The target was an SCP-2 sterol transfer family protein from Actinocorallia.

Target sequence: MAKHAFLSAAWLDAVDALRPEWPEPPAELAGLLINLIVKGGPDGDVQVHTNSGVVARGLDASATTTVTVPFEVAERLYVKNDPSLVMTAIMSGDLTIEGDSAQVMALIGVQGEPTAEQLAFQRKIQDLTA

Starting antibody Fv: VH: QVQLQESGPGLVKPSETLSLTCTVSGFSMRGYLWHWVRQAPGKGLEWLGVINSRGNTFYNTPFTSRLTISVDTSKNQFSLKLSSVTAADTAVYYCARSDALMDVHWGQGTLVTVSS VL: EIVLTQSPDFQSVTPKEKVTITCRASQSIRKVLHWYQQKPDQSPKLLIKHASTLLSGIPSRFSGSGSGTDFTLTINSLEAEDAATYYCQQTYSFPFTFGQGTKLEIK

All structures and binding effects described here were computed, and none was measured.

The first step was Y92L in the light chain (LC; HC denotes the heavy chain, and each chain is numbered sequentially). Its predicted effect on binding was negative. LC Tyr92 had rested against target Glu98 and Gly99 while its backbone hydrogen-bonded to Ser101. With leucine, the complex could not be modelled reliably, so a need for the aromatic ring was only an inference. The starting design remained the template, the best design so far, on which each step was built.

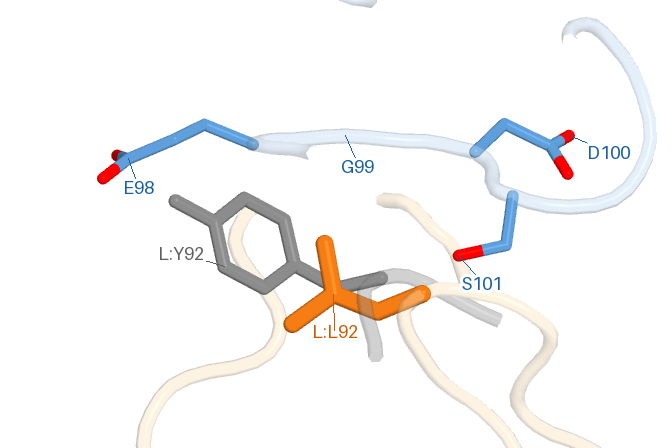
LC Y92L is shown with the old side chain in gray, the new one in orange, and target Glu98, Gly99, Asp100 and Ser101 in blue. Each close-up shows one of several predicted models, with close polar atoms joined by dashes; the text counts only contacts that most of the models share.

HC L101V/LC T91S was predicted to make the binder much looser than the template. HC Leu101 had only grazed target Ala30 and Leu32, whereas LC Thr91 had lain against target Ala102 and formed a main-chain hydrogen bond with Ser101. Both swaps trimmed nonpolar surface, but no dependable binding arrangement emerged, and the loss could not be assigned to either.

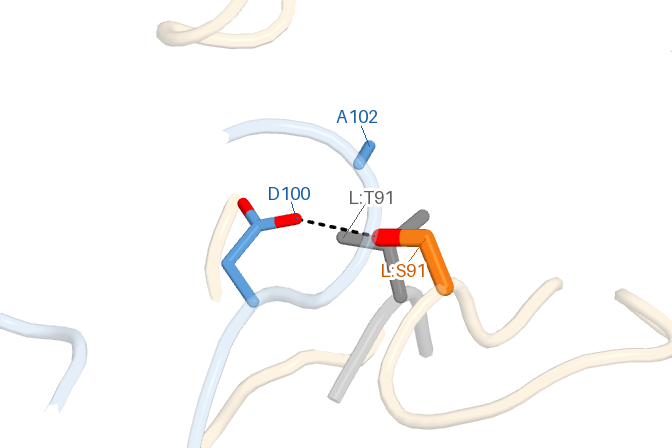
LC T91S is shown beside target Asp100 and Ala102.

HC M29N was evaluated next and was predicted to bind more strongly than the template. The methionine had made no lasting contact, and the asparagine just reached target Gln111. New packing appeared elsewhere: HC Ser53 with target Gly109, HC Leu101 with target Leu32, and LC Arg30 with target Glu98. The benefit may therefore have been indirect, arising from how the loops settled. This variant became the template.

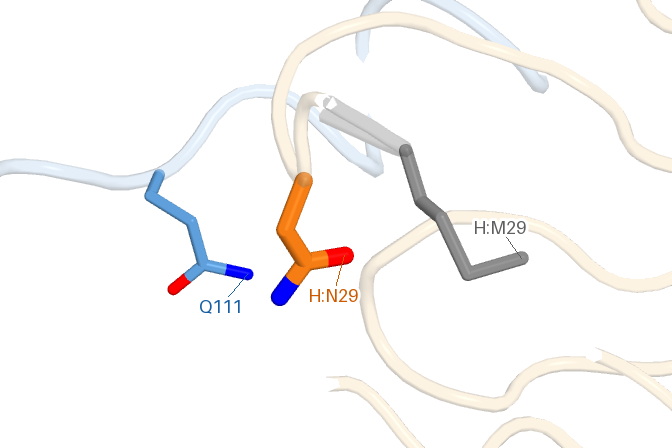
HC M29N is shown near target Gln111.

When LC T91R was assessed, the modelled binder performed like the template. Arginine kept the main-chain bond to target Ser101 and the contact with Ala102, but lacked threonine's hydrogen bond to Asp100. Contact with target Gly109 passed from HC Ser53 to HC Asn52. The lost bond thus seemed dispensable while the backbone pairing held. The swap was not retained.

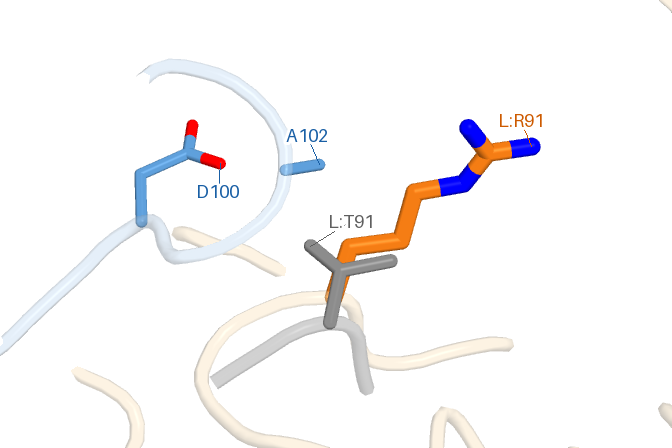
LC T91R is shown with target Asp100 and Ala102.

For LC T91Y/S93N, the computed binding outlook was strongly negative. LC Thr91 had engaged target Asp100, Ser101 and Ala102, and LC Ser93 had brushed Ser101. The variant could not be placed with confidence and was dropped. A rigid ring might have disturbed the backbone pairing where flexible arginine had not, although the asparagine could also have been responsible.

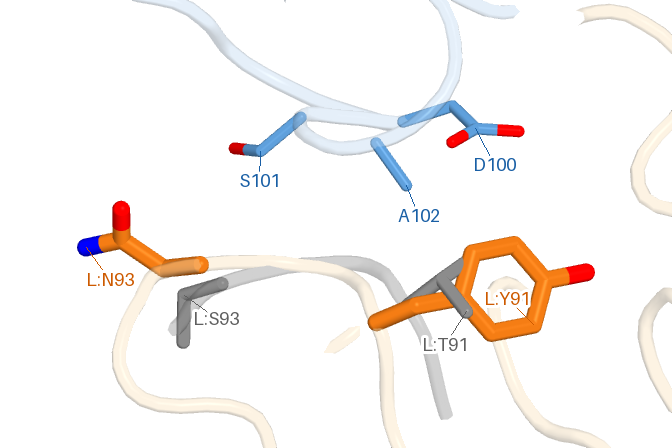
LC T91Y/S93N is shown with target Asp100, Ser101 and Ala102.

HC N29M/LC R30N was expected to loosen binding relative to the template. Restoring methionine removed the faint contact with target Gln111. LC Arg30 had held target Glu98 through a salt bridge, packing and a hydrogen bond to its backbone, none of which the shorter, neutral asparagine maintained. HC Asn52 also lost its bond to the target Met105 backbone, although HC Arg30 gained bonds to target Val110 and Glu113. Because the pair also undid a favorable swap, the cost of removing the charge remained uncertain. Neither change was kept.

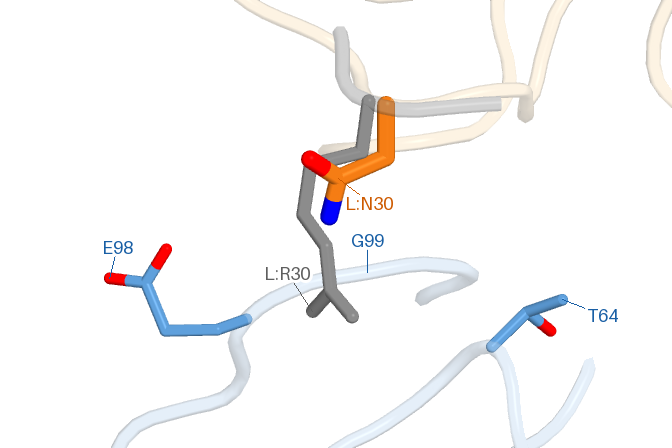
LC R30N is shown with target Thr64, Glu98 and Gly99.

On evaluation, HC N52S/LC H50A was predicted to bind far more weakly than the template. HC Asn52 had hydrogen-bonded to the backbone of target Met105, and LC His50 to target Asp100. Serine only skimmed Met105 and Gly109, and alanine made no persistent contact. The bond from HC Ala100 to target Gln103 also disappeared. New contacts with target Glu28, Asn81 and Met87 apparently did not compensate for shortening both polar side chains, and the pair was discarded.

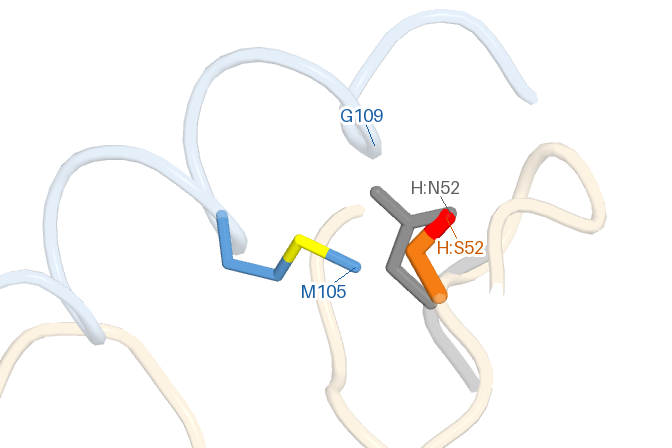
HC N52S is shown with target Met105 and Gly109, with the old binder laid onto the new pose.

LC V32L was assessed and, by prediction, greatly underperformed the template. Leucine sat against target Gly99 and Asp100 as valine had. However, LC His50 lost its bond to Asp100 and HC Phe58 its contact with target Met105, while LC Arg30 gained a bond to target Thr64. The longer side chain may have displaced the target from a close fit. Valine was kept.

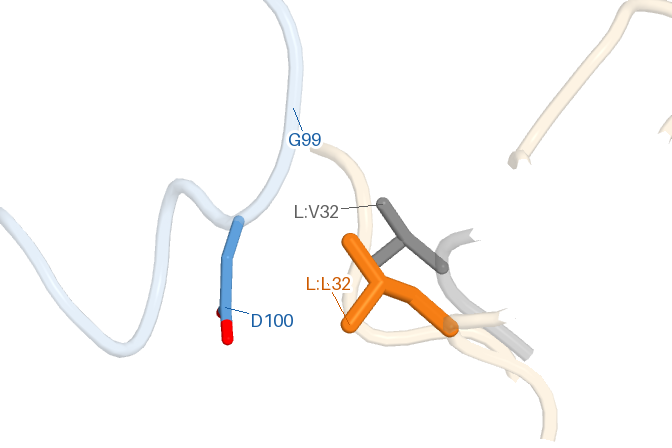
LC V32L is shown beside target Gly99 and Asp100.

The predicted outlook for HC G31N was neutral. Glycine had lightly touched target Ala106, Gly109 and Val110, whereas asparagine packed against Glu28 and Leu107. Elsewhere, hydrogen bonds formed to target Thr64 and Ala102, but HC Ser53 and LC Arg30 lost packing with target Gly109 and Glu98, respectively. These changes may have cancelled out, and the template stood.

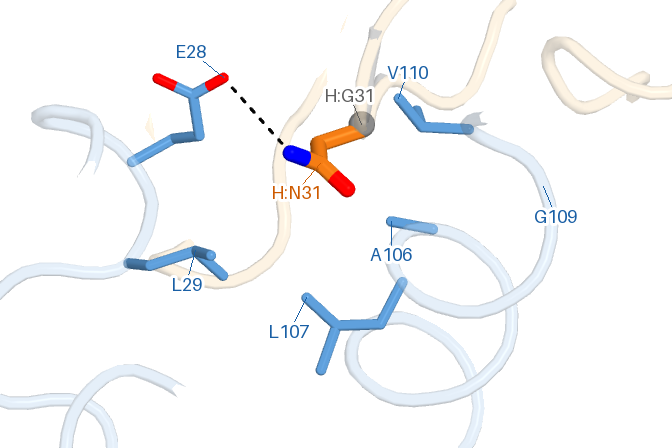
HC G31N is shown among target Glu28, Leu29, Ala106, Leu107, Gly109 and Val110.

LC V32N was computed to give a much looser binder than the template. Valine had lain against target Gly99 and Asp100, and no trustworthy pose was obtained with asparagine. Together with the leucine result, this suggested that the site suited a compact, branched, nonpolar side chain. The swap was set aside.

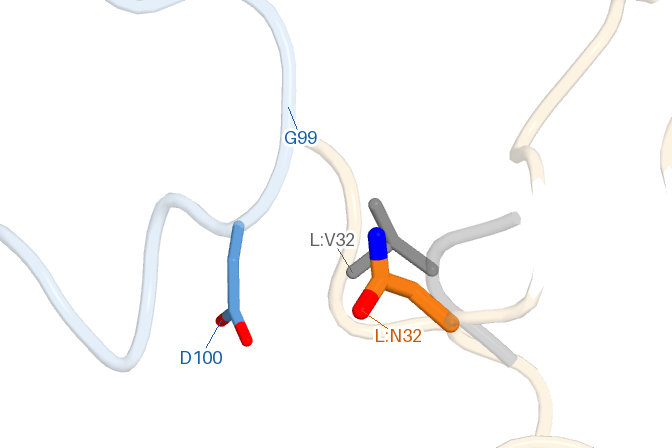
LC V32N is shown beside target Gly99 and Asp100.

Evaluation of HC G31A predicted stronger binding than for the template. Like glycine, alanine made only glancing contacts, keeping those with target Ala106 and Val110 and exchanging Gly109 for Glu28 and Leu29. LC His50 gained a hydrogen bond to target Thr64. The methyl group may have filled a small gap or steadied the loop without requiring the room that asparagine did. The swap was carried forward with HC M29N.

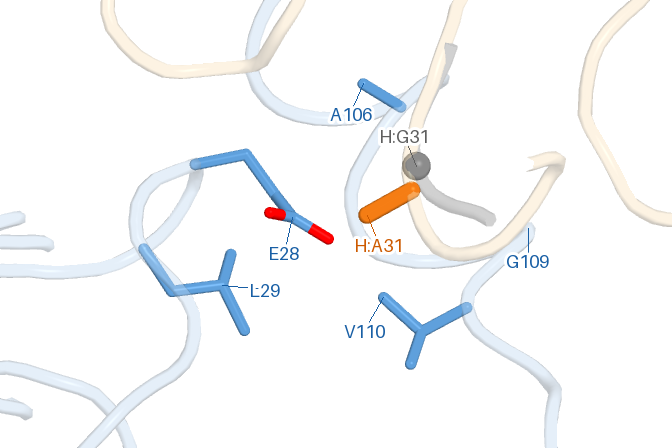
HC G31A is shown among target Glu28, Leu29, Ala106, Gly109 and Val110.

HC A100V/LC Y92F was assessed, and its predicted performance was about that of the template. HC Val100 preserved alanine's backbone bond to target Gln103 and its packing with Leu32 and Leu107, but leaned on Ala106 instead of Gln103. LC Phe92 still covered target Glu98 and Gly99 but, lacking the hydroxyl, lost the hydrogen bond to Glu98. Either both swaps were tolerated or their effects offset each other. Neither was adopted.

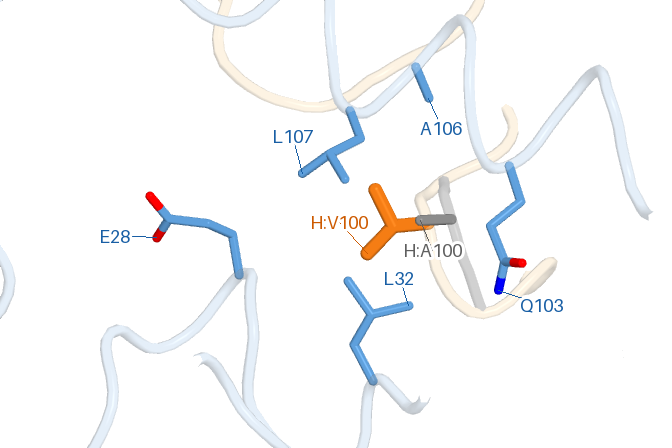
HC A100V is shown with target Glu28, Leu32, Gln103, Ala106 and Leu107.

For HC F58K/M102A, the modelled binding outlook was positive. HC Lys58 lay against target Met105 as phenylalanine had, presumably through its aliphatic stem. HC Ala102 gave up methionine's marginal contact with target Asp100. HC Val50 and HC Asn52 now also packed around Met105, and HC Arg54 bonded to the backbone of target Ile108, although some contacts with target Gly109, Gly99 and Thr64 were lost. Better enclosure of Met105 was a plausible cause, but neither swap was tested alone. Both entered the template.

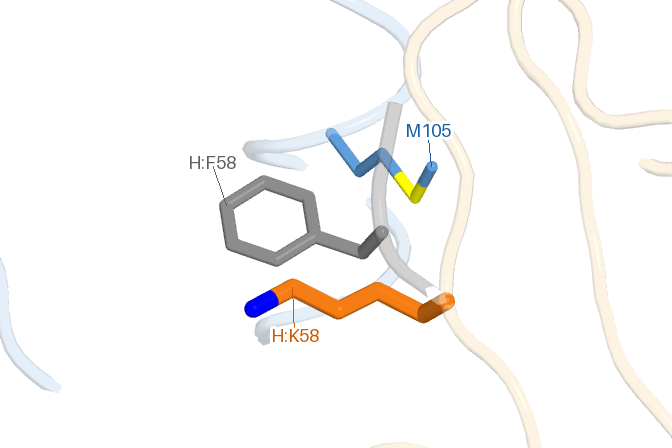
HC F58K is shown beside target Met105.

LC Y92Q was predicted to make the binder looser than the template. Glutamine retained a backbone hydrogen bond to target Ser101, but lost tyrosine's main-chain pairing with that residue, its bond to Glu98 and its packing over Glu98 and Gly99. Neighboring LC Thr91 traded its main-chain bond to target Ala102 for a bond to Asp100. As with leucine, the result suggested that a flat ring helped seat this loop. Tyrosine was retained.

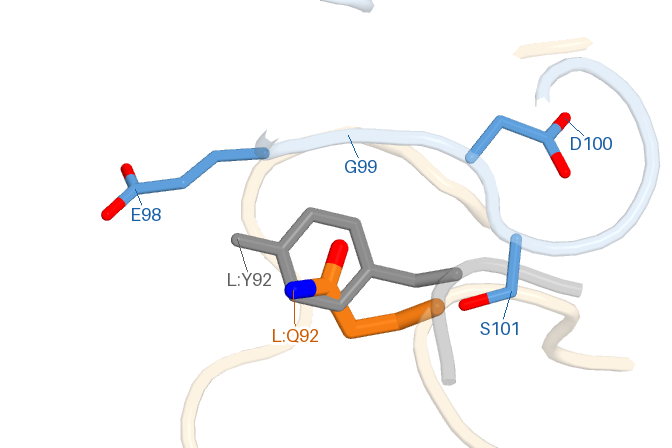
LC Y92Q is shown with target Glu98, Gly99, Asp100 and Ser101.

HC W34Y was evaluated and was expected to bind about as strongly as the template. Neither aromatic residue was in sustained contact with the target, consistent with a role within the antibody fold. LC Thr91 lost its main-chain bond to target Ser101 at no evident cost, a change that local contacts did not explain. The swap was not carried forward.

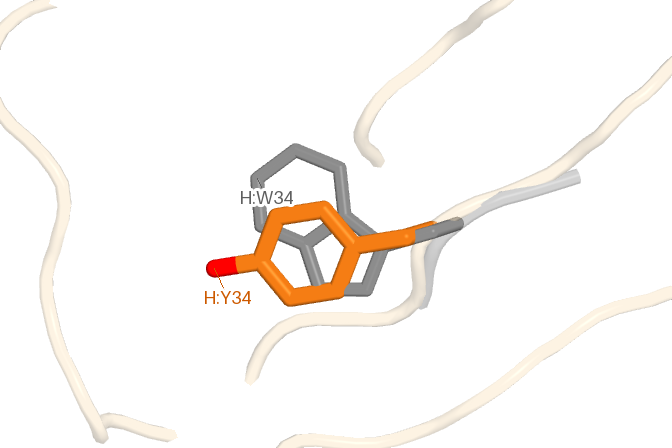
HC W34Y is shown with no target residue close enough to be drawn.

The best design overall carried HC M29N/G31A/F58K/M102A and an unchanged LC. It was predicted to bind far better than the starting design, and its interface was modelled with confidence.

Final design: VH: QVQLQESGPGLVKPSETLSLTCTVSGFSNRAYLWHWVRQAPGKGLEWLGVINSRGNTKYNTPFTSRLTISVDTSKNQFSLKLSSVTAADTAVYYCARSDALADVHWGQGTLVTVSS VL: EIVLTQSPDFQSVTPKEKVTITCRASQSIRKVLHWYQQKPDQSPKLLIKHASTLLSGIPSRFSGSGSGTDFTLTINSLEAEDAATYYCQQTYSFPFTFGQGTKLEIK

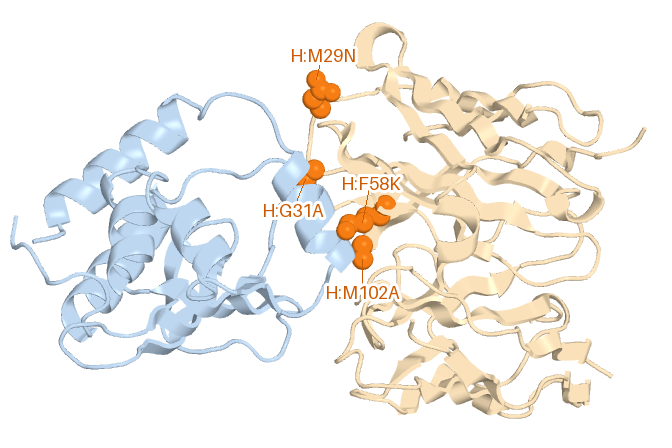
The whole final complex is shown with the target in pale blue, the binder in pale orange, and side chains that differ from the start as orange spheres.

Taken together, the predictions favored preserving the LC contacts along target Glu98 to Ala102. These comprised backbone pairing through LC Thr91 and Tyr92, an aromatic ring at LC position 92, and a compact valine at LC position 32. They were also consistent with keeping a positive charge at LC position 30 for target Glu98, histidine at LC position 50 for target Asp100, and asparagine at HC position 52 for the target Met105 backbone, although these were changed only in paired swaps.

On the HC side, the favored design met the target helix bearing Met105, Ala106 and Leu107 with nonpolar surface from HC Ala31, Leu33, Val50 and Ala100 and, presumably, the stem of HC Lys58. HC Arg54 bonded to the target backbone at the end of that helix, and HC Arg30 formed a salt bridge with target Glu28. The predicted gains came from asparagine at HC position 29, alanine at HC position 31, and HC Lys58 combined with HC Ala102. The predictions disfavored leucine or glutamine at LC position 92, a longer or polar residue at LC position 32, and shortening HC Asn52 and LC His50 together. Serine and tyrosine at LC position 91 were also best avoided in the combinations tried.